User: The target is a DUF1905 domain-containing protein from the Parcubacteria group: MKHFKVTGTIKVFQMEAAWFYIDVPLIKVPKTERRGWGSVPIMATVGKTTWRTSIFPMKKDYYFIPLKKSVRKKEDMFEGDIITISYSVAQ

The starting minibinder is: DESFVEELRKKFSKMSKKYLSKKAAKEFEKEFNEFANFYKQGKIDDDEAEQAAMYLFIKLYLESQ

Computed backbone of the complex, before any changes:
């Protein structure tokens, strides 16, 4: 099982609701079969919290991991924080 | 269940009319059906379906700017 790690700043996309995420550089994106919509399912850990999510492609060389509210609340994470997420391909 | 997917569809249909071009909104509906089908087959859960919907919406919104 390959293990990956990314460190980055929590960003927000604001429209109807705030969407929190962290960028993932291309080299840190697992090379595996993707969902039909392009995402890579992962099991991710930040601090003491592990949750199922995905790495999503936005543009060429731009990928991100969304940070759902329950995880942010449990780990006291806010926009601008620098965090490290470790992950492996889920299935 | 079917009601979760239909509530999700209604939410993003409203957002699509408000924020997306007619072309992008049509593409959103096409791609929404793909992950909704995965959800109905039990291959993804509520959280992954919602994340896929929002991801797709944001992607099409940014591509249309």
């Amino acid at each position: 099982m390959k293990h990956f790690k990314v460190t980055g700043t929590i960003k927000v996309f604001q429209m109807e609701a705030a969407w929190f995420y962290i960028d993932v550089p291309l080299i840190k994106v697992p090379k595996t079969e993707r969902r039909g919509w392009g995402s890579v399912p992962i099991m991710a850990t930040v601090g003491k919290t592990t949750w199922r999510t995905s790495i999503f492609p936005m543009k060429k060389d731009y990928y991100f991991i969304p940070l759902k509210k329950s995880v942010r609340k449990k780990e006291d994470m806010f926009e601008g924080d620098i965090i490290t997420i470790s992950y492996s391909v889920a299935q | 269940d079917e009601s979760f997917v239909e509530e999700l569809r209604k939410k993003f249909s409203k957002m699509s009319k408000k924020y997306l071009s007619k072309k992008a909104a049509k593409e959103f509906e096409k791609e929404f059906n793909e992950f909704a089908n995965f959800y109905k087959q039990g291959k993804i859960d509520d959280d992954e379906a919602e994340q896929a919907a929002m991801y797709l919406f944001i992607k099409l919104y940014l591509e249309s700017q």

Where do they meet?

Advisor: All structures and binding effects here are computed by a model, not measured. The site spans target strands bearing F13, W19, F56, M58 and F64, plus loops bearing M15 and W37. The binder's third helix lies against those strands, and its E48 forms salt bridges with target R35 and R52. Its second helix meets target G36 and W37, while its first reaches M15 and E16.

User: Taking changes to the binder in turn, what does F38T do?

Advisor: It is predicted to be harmless, scoring about level with the start, which remains the running best. In the second helix, threonine rests against target W37 as phenylalanine does, so a ring seems unnecessary. The backbone of binder K43 also gains a hydrogen bond to target R35.

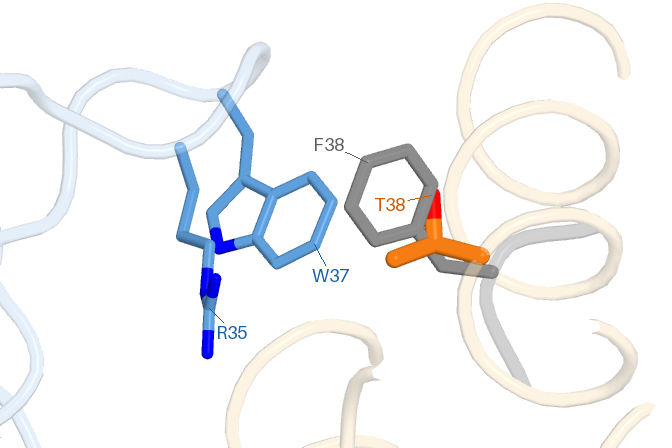
F38T near target R35 and W37, with the old side chain gray, the new one orange and target residues blue. The close-ups each come from a single predicted structure, whose polar contacts are dashed; the text goes by what most predictions agree on, which may be fewer bonds.

User: What about Y19M/F38V/E48D?

Advisor: Predicted binding is far weaker, and the model cannot place the binder reliably. Methionine lacks the hydroxyl Y19 can offer target E16, valine offers W37 less surface, and the shorter aspartate may not reach R35 and R52. Their effects cannot be separated.

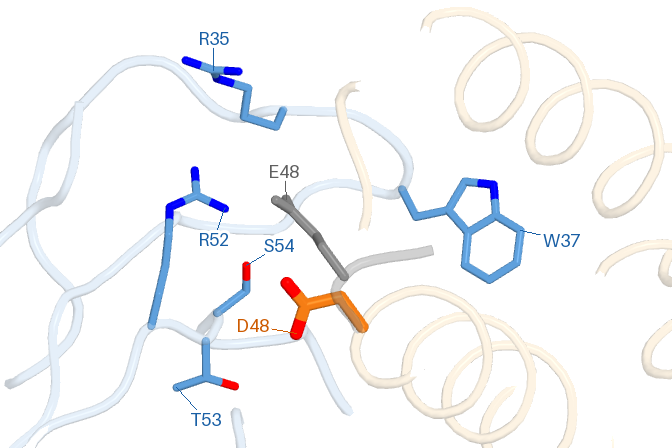
E48D with target R35, W37, R52, T53 and S54.

User: And Q51R?

Advisor: It scores far below the start, again without a dependable binding position. In the third helix, Q51 hydrogen-bonds to target T53 and lies against F56. A long, positive arginine plausibly fits poorly near target R52 and K68.

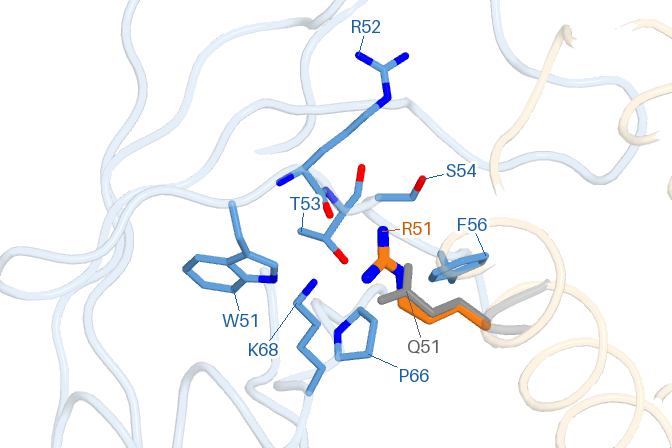
Q51R laid onto the earlier pose, with target residues including R52, T53, F56 and K68.

User: How does L62E fare?

Advisor: It is predicted to bind better and becomes the running best. Near the third helix's end, glutamate touches target F13 and M58, just as leucine does. Elsewhere, binder E31 and Y55 gain target W37 and I58 gains M15, while the first helix loosens its hold on M15 and E16. The benefit may come from this resettling.

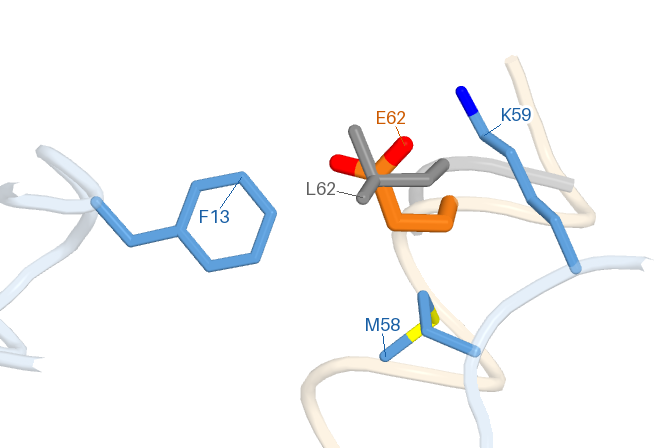
L62E beside target F13, M58 and K59.

User: What happens with E34Y?

Advisor: This variant is a poorer predicted binder than the running best. In the second helix, glutamate touches target G36, and tyrosine adds W37. However, binder E31 and Y55 lose W37, so the ring may displace other contacts, although the first helix regains target E16.

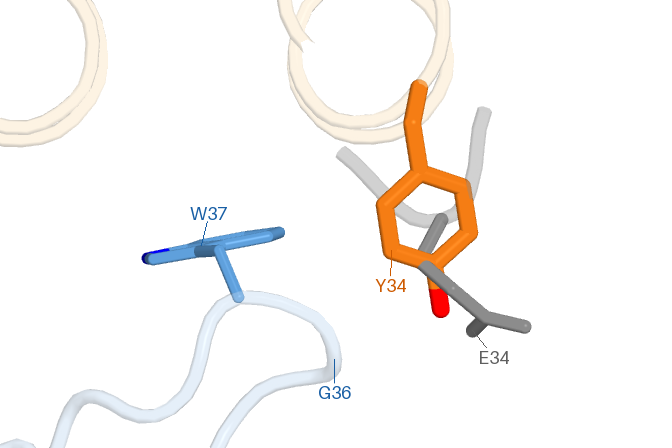
E34Y beside target G36 and W37.

User: And Q51E?

Advisor: Predicted binding is stronger, so the change is carried forward. Glutamate keeps glutamine's hydrogen bond to target T53, adds one to the S54 backbone, and settles against F56 and P66. Similar in size but negative, it probably suits this positively charged neighborhood.

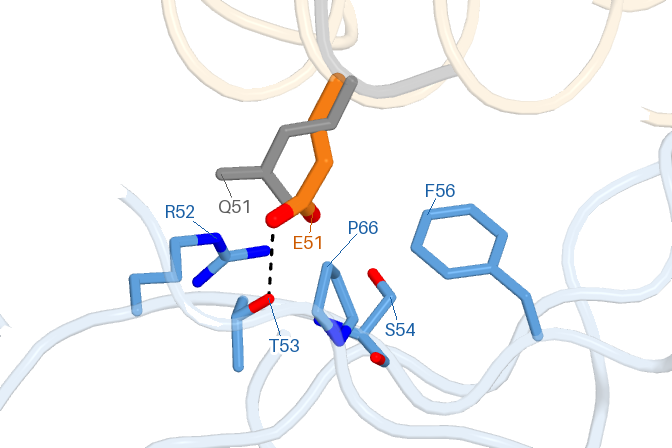
Q51E among target R52, T53, S54, F56 and P66.

User: What does I58M do?

Advisor: It is predicted to be harmful. From the third helix, isoleucine nestles against target F13, M15 and W19. Methionine keeps F13 but trades the other two for Y21, M58 and F64, and binder E51 loses its bond to target S54. The unbranched chain seems to fill this hydrophobic patch less suitably.

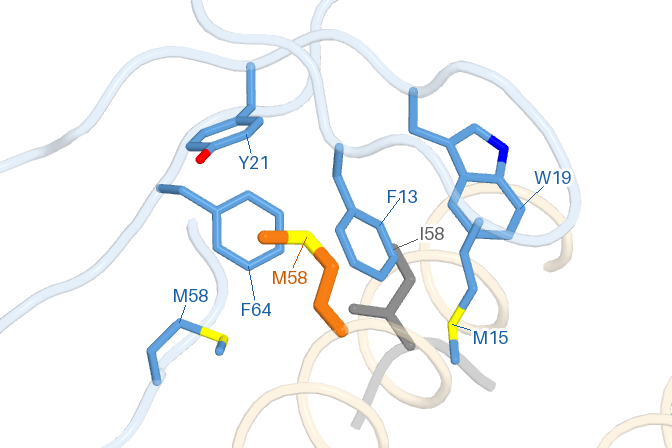
I58M among target F13, M15, W19, Y21, M58 and F64.

User: How about E34W?

Advisor: It scores far below the running best. Tryptophan touches only target G36, as glutamate does, while binder E31 and Y55 lose target W37 and E51 loses its S54 bond. Together with tyrosine, this suggests that bulky rings sit badly against this loop.

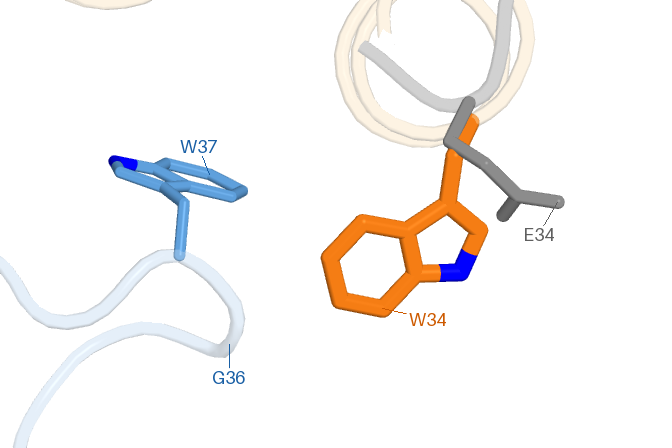
E34W near target G36 and W37, with the old binder laid onto the new pose.

User: What comes of K14R/F35V/M54Q?

Advisor: The combination is a better predicted binder and takes over as the running best. Position 14, in the first helix, has no lasting target contact either way. The smaller V35 still meets target W37, and the polar Q54 still meets W19. Binder Y19 regains target E16 and E34 gains W37, while E31 and Y55 lose W37. No single change can be credited.

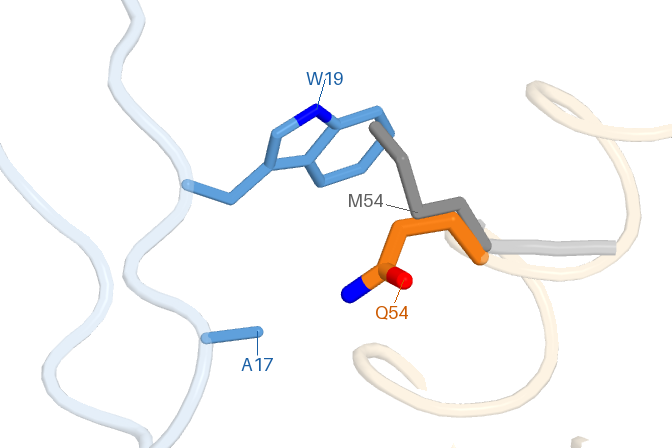
M54Q beside target A17 and W19.

User: And Y55H?

Advisor: It is predicted to bind far worse. In the middle of the third helix, histidine retains tyrosine's contacts with target F56, P57 and F64, and the hydrogen bond to the P57 backbone, but loses W19. Binder E51 and I58 also shed contacts. A smaller, more polar ring probably fills this aromatic surface poorly.

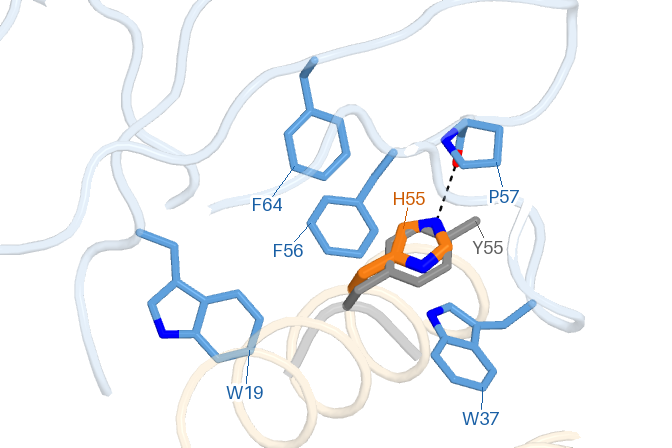
Y55H with target W19, W37, F56, P57 and F64.

User: What about I58L?

Advisor: Predicted binding is essentially unchanged, so isoleucine stays. Leucine keeps target F13, M15 and W19 and adds M58 and F64. The extra contacts bring no clear benefit, but either branched side chain appears to fit.

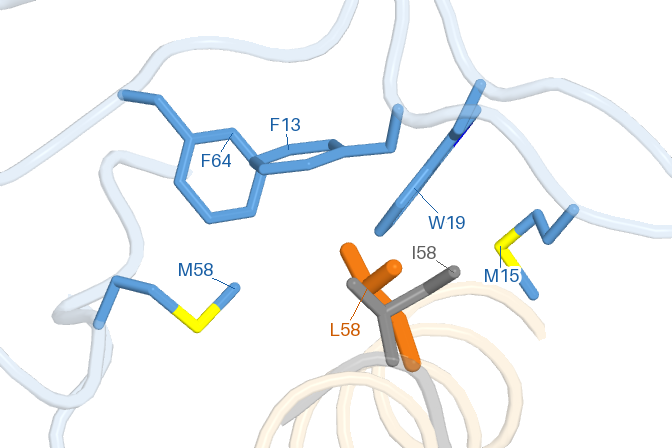
I58L among target F13, M15, W19, M58 and F64.

User: How does A24E/Y55H fare?

Advisor: The pair scores far below the running best. Position 24, in the second helix, makes no stable target contact before or after, and histidine again loses target W19. Since Y55H alone fares similarly, it likely accounts for the drop.

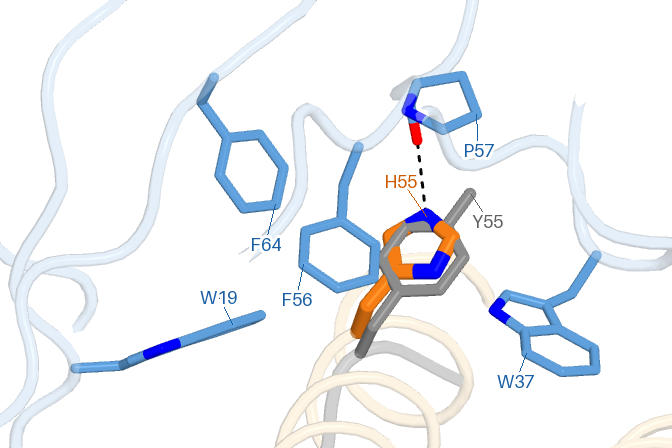
Y55H in this pair, with target W19, W37, F56, P57 and F64.

User: And V35I/Q54W/Y61W?

Advisor: Predicted binding is weaker. I35 keeps target W37, W54 adds A17 to W19, and W61, late in the third helix, keeps M15. Binder E62 loses target F13. The added bulk may disturb the fit, but the contacts do not single out a cause.

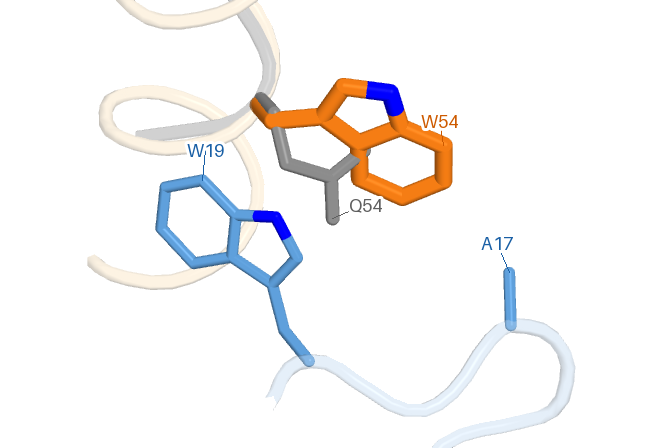
Q54W beside target A17 and W19.

User: What does E51F do?

Advisor: It makes a far poorer predicted binder. Phenylalanine touches target F56, P66 and K68 but cannot form glutamate's hydrogen bonds to T53 and the S54 backbone. Binder Y55, I58 and E62 each lose a contact too. Packing alone apparently cannot replace the polar interactions here.

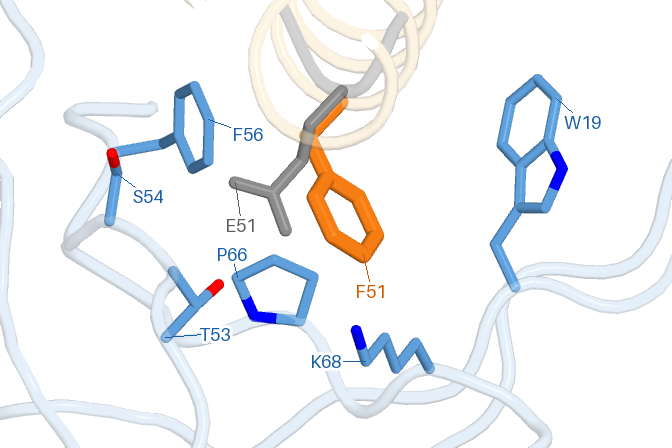
E51F among target W19, T53, S54, F56, P66 and K68.

User: What about Y19A/E48W/E51H?

Advisor: This variant is predicted to bind far worse, with no trustworthy placement on the target. It removes the tyrosine bonding to target E16, the carboxylate pairing with R35 and R52, and the one bonding to T53 and S54. Any of these losses could contribute.

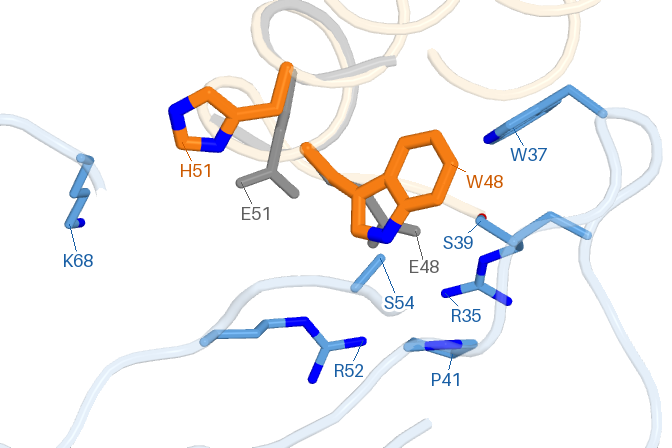
E51H and E48W laid onto the earlier pose, with target residues including R35, W37, R52, S54 and K68.

User: And K11L/M15L?

Advisor: The pair is predicted to be helpful and becomes the running best. Neither first-helix position holds a steady target contact, before or after. Binder E31 regains target W37 and Y61 regains F13, while Y19 loses E16 and E51 loses W19. Leucines might stabilize the binder's helices, but the contacts do not explain the gain.

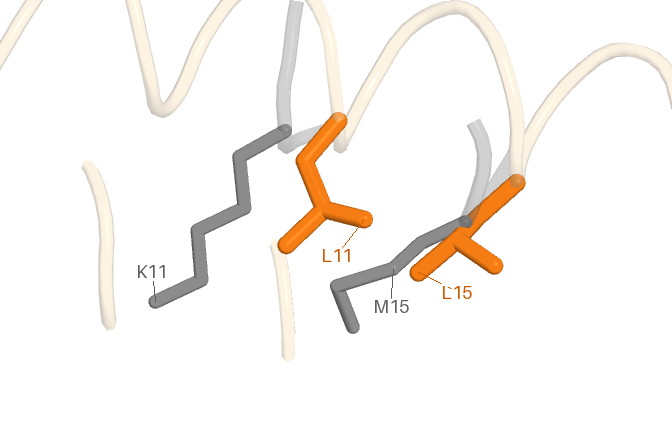
K11L/M15L with the old binder laid onto the new pose and no target residue close enough to draw.

User: Which design is best overall?

Advisor: That last variant, which carries K11L/K14R/M15L/F35V/Q51E/M54Q/L62E. It is predicted to bind far better than the start, with a confidently modelled interface.

Its sequence is: DESFVEELRKLFSRLSKKYLSKKAAKEFEKEFNEVANFYKQGKIDDDEAEEAAQYLFIKLYEESQ

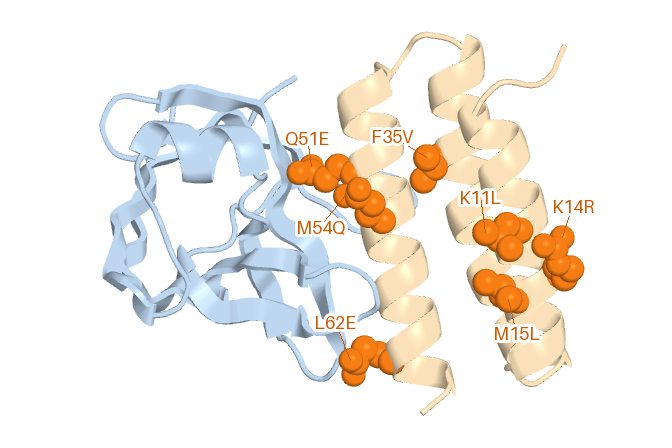
The final complex, with the target pale blue, the binder pale orange and side chains that differ from the start as orange spheres.

User: So what does this target want from a binder?

Advisor: The predictions favor an interface carried mainly by the third helix: glutamate at 51 to hydrogen-bond with target T53, tyrosine at 55 against F56, P57 and F64, and isoleucine or leucine at 58 against F13, M15 and W19. Glutamate is preferred to leucine at 62. Binder E48 pairs with target R35 and R52, though it is never varied alone.

Binder positions 31, 34, 35, 38, 44 and 52 surround target W37, and neither 35 nor 38 appears to need a ring. The first helix's contacts with target E16 seem dispensable.

The predictions disfavor arginine or phenylalanine at 51, histidine at 55, methionine at 58, and tyrosine or tryptophan at 34.